# Antibody substitutions against a DsrE family protein

The surface this antibody covers is made of two helical stretches, the loops around them and a little of one strand, with small hydrophobic side chains set among polar and acidic ones. It belongs to a DsrE family protein from Chloroflexota, and the binder is an Fv, a pair of heavy-chain and light-chain variable domains. Every structure and effect on binding described here is computed, and none has been tested in the lab.

Target sequence: MGQVMIHLSRGKEDVERATLAFVVANAGLTAGQDSTILLTLDAVWLATQGYTDGMQASDFAPLSNVISGFIANGGKVWVCGACAKPRAIDASHLIEGATMVGAVAAVEALVGGAQTLSF

Starting Fv: VH: QVQLQQSGPRLVRPSQTLSLTCAISGDSVSNHLRIWSWIRQSPSRGLEWLGRTLVRSSISNYYAVSVKSRITVNPDTSRNQFTLQLNSVTPEDTALYYCARREPGIDLSLYFDYWGQGTLVTVSS VL: QSALTQPASVSGSPGQSITISCTGTSSDIGGYDVVSWYQQHPDKAPKVLLYDVSSRASGVSSRFSGSKSGNTASLTISGLQAEDQADYHCSSYAKNNEIVFGGGTKLTVL

Co-folded model of the target and the binder:
Amino acid sequence: MGQVMIHLSRGKEDVERATLAFVVANAGLTAGQDSTILLTLDAVWLATQGYTDGMQASDFAPLSNVISGFIANGGKVWVCGACAKPRAIDASHLIEGATMVGAVAAVEALVGGAQTLSF
Amino acid sequence: QVQLQQSGPRLVRPSQTLSLTCAISGDSVSNHLRIWSWIRQSPSRGLEWLGRTLVRSSISNYYAVSVKSRITVNPDTSRNQFTLQLNSVTPEDTALYYCARREPGIDLSLYFDYWGQGTLVTVSS
Amino acid sequence: QSALTQPASVSGSPGQSITISCTGTSSDIGGYDVVSWYQQHPDKAPKVLLYDVSSRASGVSSRFSGSKSGNTASLTISGLQAEDQADYHCSSYAKNNEIVFGGGTKLTVL
């Protein structure tokens, strides 16, 4: 079983990109792989309670539903702490199933063999 | 052929822990394509999803907010089963408890294809 | 109080068609084509009938069909038979990464 890490750095400014990143992350789960999405920069907002309400790219499901399905299927949502802190986001603001992580966790996953795609 | 066989006590006193077991045959609790859930049913609430466990490189659990503070679901690969523990029960936890299997679908498909036979648990003095 | 709203009961005569509704929001029913339907006879576990709105599970009669419009999914049973008398439940993903069911509909065949 392999490890997939999808990196997403765009949020509300590019809803289609954000949605596709979660769709690809979920495809890792349907292939029987571990799948993690790492949110950096403005993408960290996507893991905050209520933030994705009303966000929907054309021809995709609402982003909140795509995220919910990913977590329901065992996907991991990692939020960059260094990006969250300047935005005044702490763990109490996160949706259930999202985890605040530091850069060391991401580096350890890559050293451990995680394969990555960036969006 | 896949079968989910449930066991556990049918009467639990208030404030105690409800414990149920779901034994699996014809499949593996550690199958990377399987998600193992507990669902309960009562006349007032209908079917209520409680939580799930799955086994990949590590065990991953996720619980409904309504029971999150009291619930634990554990897979046991050596016995090919998974368990439910629900702490500090009240009469509102009286229900018919089911274990069920599903898998992540290619398009986020959602259905529970195999269910245990059900265990009616009464929480009463 | 389920997140998905179903009528408490419906009834029909043998040979008729009936429809059971399941209404949610844009964050569940309206957002995905993932609605599933379960049939439950007395003293039995639920059995999946439909998934992905309209796909029939293995062995399920073509008399069972499903559709969705906006935030409402529908189960239609054509050519109603006595054996169709059961409870019917809809299900979807929900906001907050949970799975939700409708309150259930009791179908009576008269």

Residues are numbered sequentially along each chain, without an antibody numbering scheme. Each step alters the best design so far, called the parent, and is judged against it.

## Heavy-chain L108I

Q: Heavy-chain L108, in CDR-H3, rests against G69 on a target helix. What happens when it becomes isoleucine?

A: The variant scores below the parent, so leucine stays. The model cannot place this variant reliably, leaving its contacts unknown. Isoleucine branches closer to the backbone, which may make it a poorer fit for the shallow surface over a glycine.

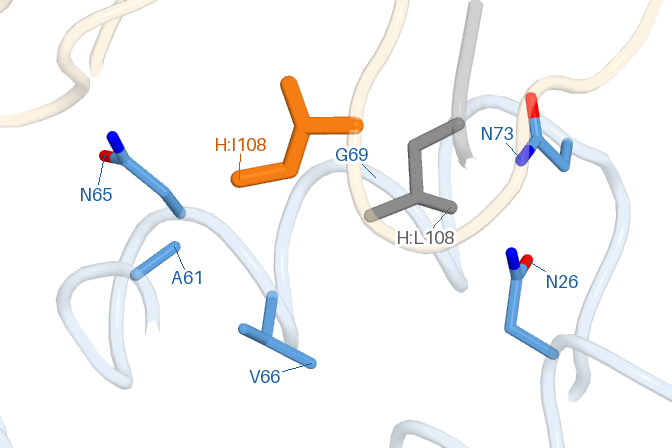
Heavy-chain L108I, with the old side chain in gray, the new one in orange and target residues including N26, V66 and G69 in blue. The close-ups each come from a single predicted structure, whose polar contacts are dashed; the text goes by what most predictions agree on, which may be fewer bonds.

## Light-chain Y93E

Q: In CDR-L3, light-chain Y93 lies against target A72. How does glutamate fare in its place?

A: It underperforms badly in silico and is dropped. No dependable binding arrangement emerges. A tyrosine ring can cover alanine's methyl group, whereas glutamate probably brings a charge to a spot with nothing to balance it.

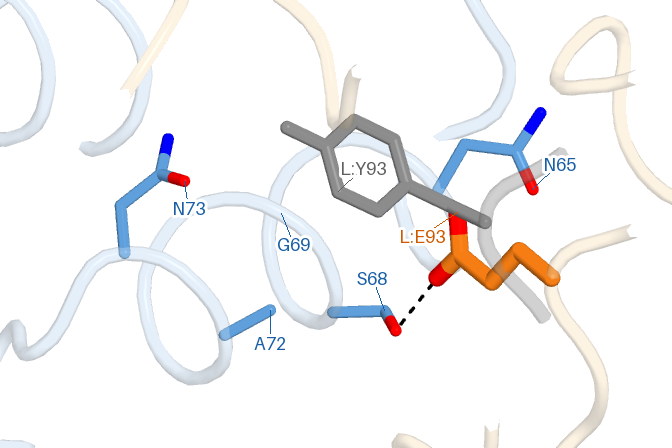
Light-chain Y93E beside target S68, G69, A72 and N73.

## Light-chain Y32E

Q: Light-chain Y32, in CDR-L1, leans on target N65. What does glutamate do beside this polar residue?

A: This substitution scores below the parent, and tyrosine is retained. The modelled complex is too uncertain to read, but glutamate may lack the broad face that the ring offers the helix.

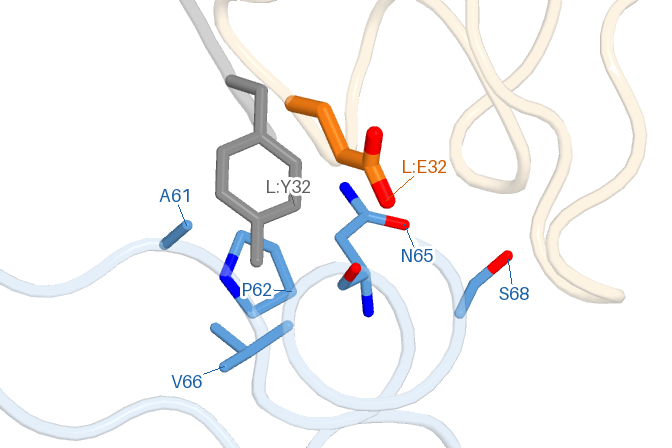
Light-chain Y32E, laid onto the parent's pose, near target P62, N65 and S68.

## Light-chain K95H

Q: Light-chain K95, in CDR-L3, has no consistent contact with the target. Does histidine make a difference?

A: The two designs score about level, and the parent keeps its lysine. Histidine finds no lasting partner either, which probably explains the tie.

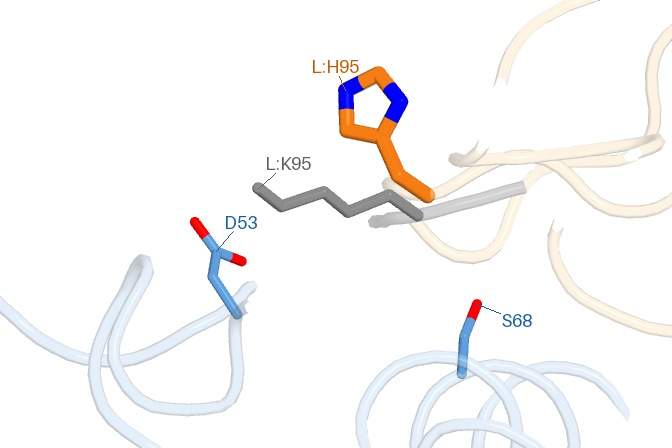
Light-chain K95H with target D53 and S68.

## Heavy-chain L54A and R56Y

Q: In CDR-H2, heavy-chain L54 grazes target N73 and G74, while heavy-chain R56 sits against target M1 and D34 and hydrogen-bonds to the backbone of N73. What if they become alanine and tyrosine, respectively?

A: The pair scores far below the parent, and neither is kept. The Fv has no clear placement on the target. Losing arginine's hydrogen bond and its positive charge near target D34 is a plausible cause, although this step cannot separate the two substitutions.

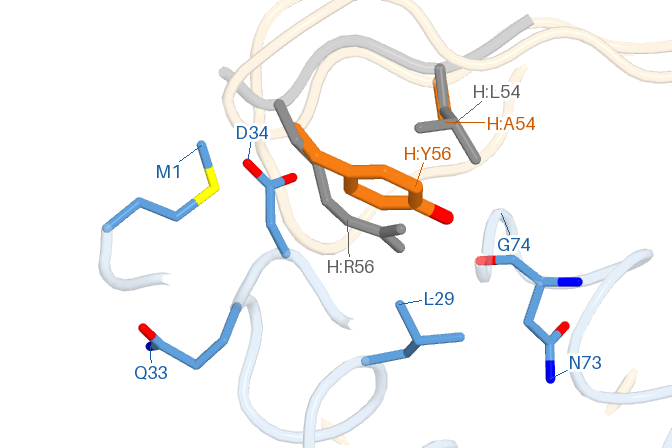
Heavy-chain L54A and R56Y, laid onto the parent's pose, with target M1, D34, N73 and G74.

## Heavy-chain R52Y

Q: Heavy-chain R52, also in CDR-H2, hydrogen-bonds to the backbone of target I71 and A72. How does tyrosine compare?

A: Tyrosine underperforms by a wide margin in silico, so arginine remains. There is no trustworthy geometry to inspect. Backbone carbonyls near the end of a helix suit a positively charged group with several hydrogen-bond donors, and a rigid ring with one hydroxyl is probably a poor stand-in.

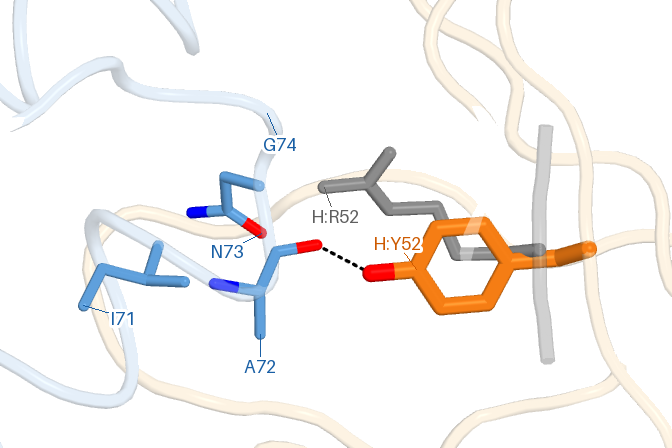
Heavy-chain R52Y next to target I71, A72, N73 and G74.

## Heavy-chain R56T

Q: This time heavy-chain R56, which touches target M1, D34 and the backbone of N73, changes alone. What comes of threonine?

A: The result is far below the parent, and the substitution is discarded. Its contacts cannot be assigned with confidence. Both designs lacking this arginine fare poorly, which suggests that the site favors its combination of reach, charge and hydrogen bonding.

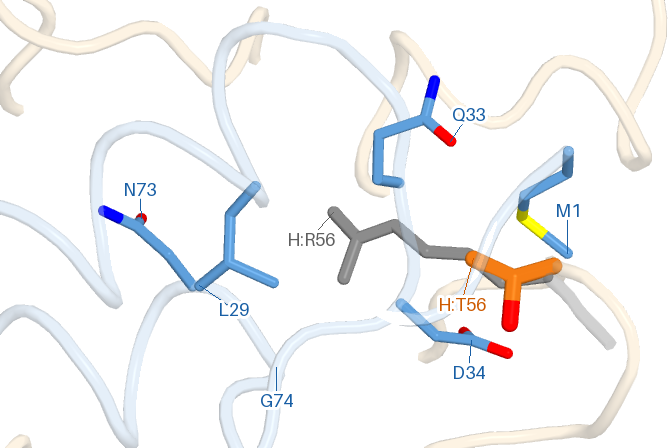
Heavy-chain R56T, laid onto the parent's pose, among target M1, L29, Q33, D34 and N73.

## Heavy-chain L33T and light-chain V34F

Q: Heavy-chain L33, in CDR-H1, skims target L29 through G32, and light-chain V34, in CDR-L1, makes no regular contact. What follows when they become threonine and phenylalanine, respectively?

A: Together they score far above the parent, and this design becomes the new parent. Heavy-chain T33 still only brushes the target, but light-chain F34 now lies against target N65 and G69.

The interface shifts elsewhere too. Heavy-chain L110 meets target A72, light-chain Y32 meets target S68, and the backbone of light-chain D33 hydrogen-bonds to target N65. Heavy-chain R52 loses its bond to the backbone of target I71, and heavy-chain Y62 stops packing against target I71 and E96.

A likely explanation is that the phenyl ring fills space over the glycine that valine could not reach. Neither substitution is tried alone, however, so the credit belongs to the pair.

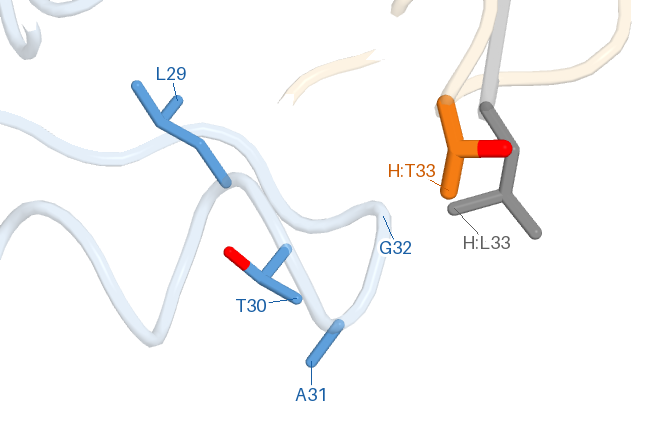
Heavy-chain L33T alongside target L29, T30, A31 and G32.

## Heavy-chain I35F

Q: Heavy-chain I35, in CDR-H1, presses against target N73. How does phenylalanine do here?

A: It scores far below the parent, which keeps isoleucine. The model settles on no reliable complex. Since isoleucine already reaches the target, a larger ring may crowd either N73 or the neighboring antibody loops.

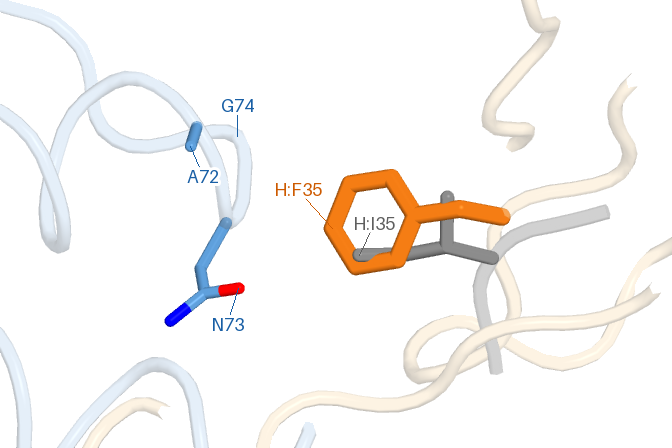
Heavy-chain I35F with target A72, N73 and G74.

## Heavy-chain S109T

Q: Heavy-chain S109, in CDR-H3, makes only glancing contact with target N73. What is the effect of threonine, with its extra methyl group?

A: The variant underperforms the parent in silico and is set aside. Threonine has no stable target contact, and heavy-chain L110 loses touch with target A72. Meanwhile, light-chain Y32 gains packing on target N65 and a hydrogen bond to S68, and light-chain Y93 bonds to the backbone of that same serine. The added branch may nudge CDR-H3 out of position, but these mixed changes do not clearly explain the result.

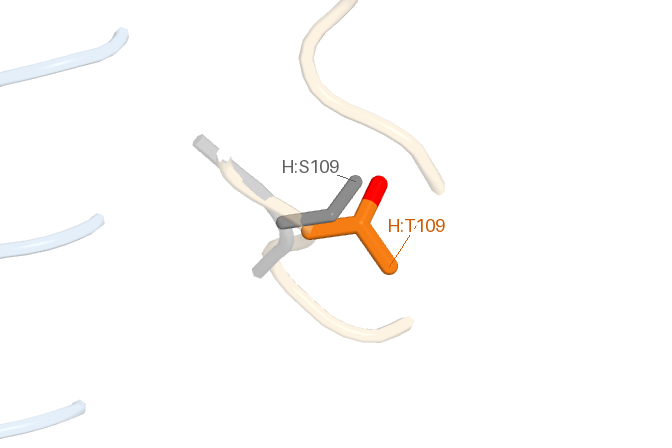
Heavy-chain S109T, with no target residue close enough to be drawn.

## Light-chain G31S

Q: The backbone of light-chain G31, in CDR-L1, hydrogen-bonds to target S64. What happens with serine at this position?

A: Serine outperforms glycine in silico and is carried forward. It touches target S64 and N65 only lightly, and the backbone hydrogen bond is no longer seen, so the contacts do not account for the gain. One possibility is that serine steadies the loop by restricting its backbone.

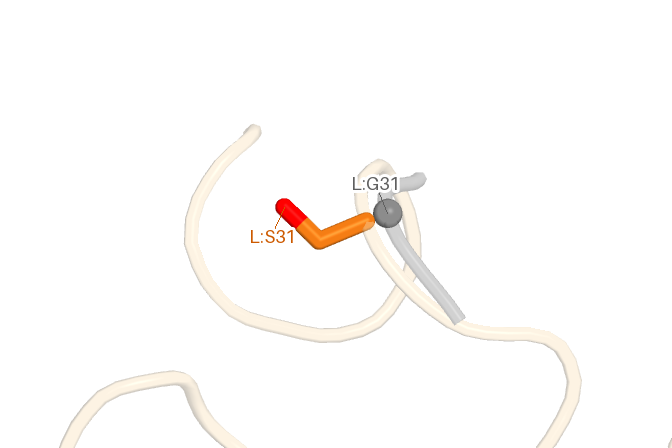
Light-chain G31S, with no target residue within drawing distance.

## Heavy-chain P104I

Q: Heavy-chain P104, in CDR-H3, sits against target T30 and N73. How does the design respond to isoleucine?

A: It scores above the parent and takes its place. Isoleucine keeps both contacts and adds target L29. Heavy-chain R56 also gains packing against L29, along with hydrogen bonds to the backbone of target L29 and Q33. The longer hydrophobic side chain probably fills this patch more fully, and removing proline's constraint may help the loops settle.

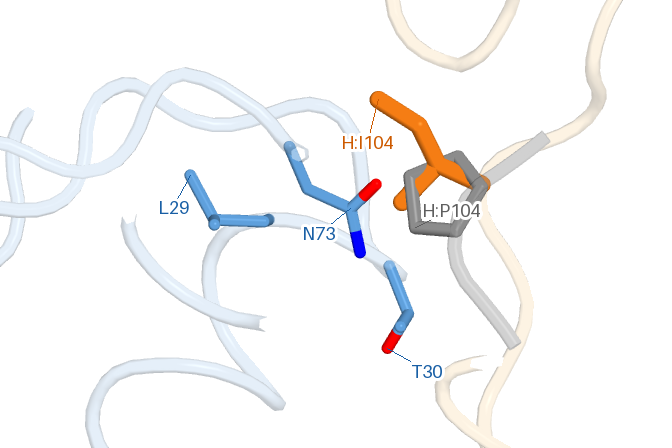
Heavy-chain P104I near target L29, T30 and N73.

## Heavy-chain R102S and light-chain Y93R

Q: Heavy-chain R102, in CDR-H3, hydrogen-bonds to target N73 and the backbone of A72, while light-chain Y93 now covers target S68 and A72. What if the first becomes serine and the second arginine?

A: In silico, the combination heavily underperforms the parent, and both original residues stay. Light-chain R93 still touches target S68 and A72, but heavy-chain S102 has no persistent contact. Heavy-chain R56 loses its bonds to the backbone of target L29 and Q33, and heavy-chain I104 comes away from target T30. Serine seems too short to replace arginine's hydrogen bonds, though either substitution could contribute to the drop.

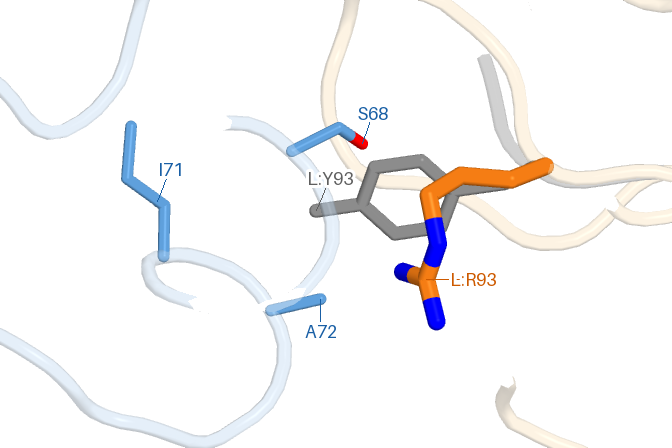
Light-chain Y93R beside target S68, I71 and A72.

## Light-chain N97V

Q: Light-chain N97, in CDR-L3, rests on target E96 and hydrogen-bonds to its backbone. How does valine compare?

A: Valine scores below asparagine and is not adopted. It contacts target I71 and E96, but its side chain cannot form the hydrogen bond. Heavy-chain Y62 also loses a hydrogen bond to target E96, while heavy-chain R52 gains one to the backbone of target A72. The new contacts apparently do not repay the lost polar ones.

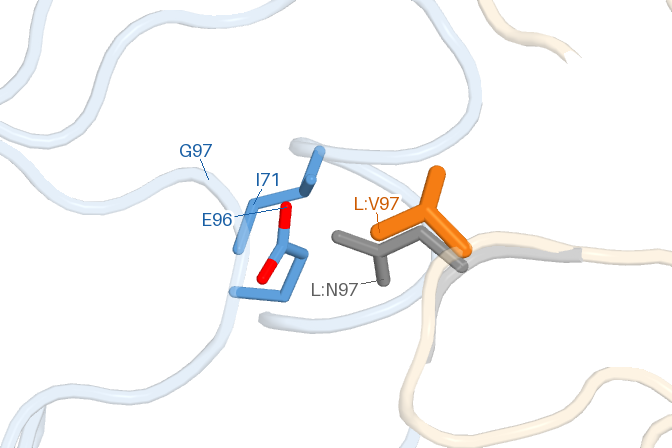
Light-chain N97V with target I71, E96 and G97.

## The resulting Fv and what the target wants

The best design of the series carries heavy-chain L33T and P104I with light-chain G31S and V34F. It scores far above the starting Fv, and its interface is predicted with confidence.

Final Fv: VH: QVQLQQSGPRLVRPSQTLSLTCAISGDSVSNHTRIWSWIRQSPSRGLEWLGRTLVRSSISNYYAVSVKSRITVNPDTSRNQFTLQLNSVTPEDTALYYCARREIGIDLSLYFDYWGQGTLVTVSS VL: QSALTQPASVSGSPGQSITISCTGTSSDIGSYDFVSWYQQHPDKAPKVLLYDVSSRASGVSSRFSGSKSGNTASLTISGLQAEDQADYHCSSYAKNNEIVFGGGTKLTVL

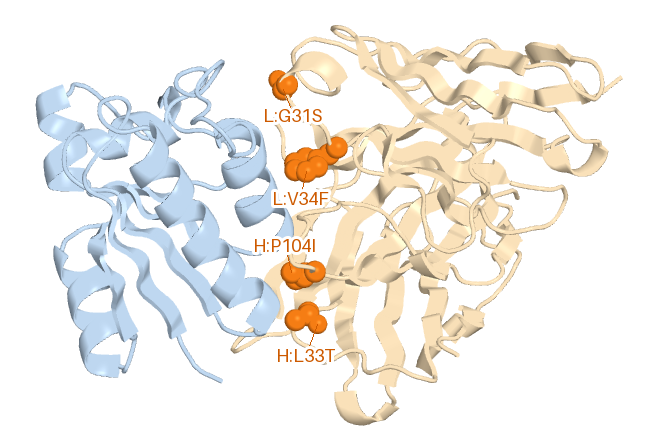
The whole final complex, with the target in pale blue, the binder in pale orange and the side chains that differ from the start as orange spheres.

The predictions favor long hydrogen-bond donors aimed at the target's exposed backbone. Heavy-chain R56 reaches the backbone of target L29, Q33 and N73, and heavy-chain R102 engages target A72 and N73. Arginine is also preferred to tyrosine at heavy-chain 52, although it has no steady contact in the final model. Around target E96, the favored partners are polar: light-chain N97 and heavy-chain Y62.

Along the helices, the models favor aromatic and aliphatic side chains matched to the available room. Light-chain Y32, F34 and Y93 spread their rings over target S64, N65, S68, G69 and A72. Heavy-chain I35 and I104 meet target N73, with I104 extending to L29 and T30, while heavy-chain L108 ends up against target N26 and V66.

The predictions argue against glutamate in place of light-chain Y32 or Y93, against giving up the three heavy-chain arginines, and against valine at light-chain 97. They also disfavor a bulky ring at heavy-chain 35 and branching next to the backbone at heavy-chain 108 or 109, where even conservative substitutions score lower.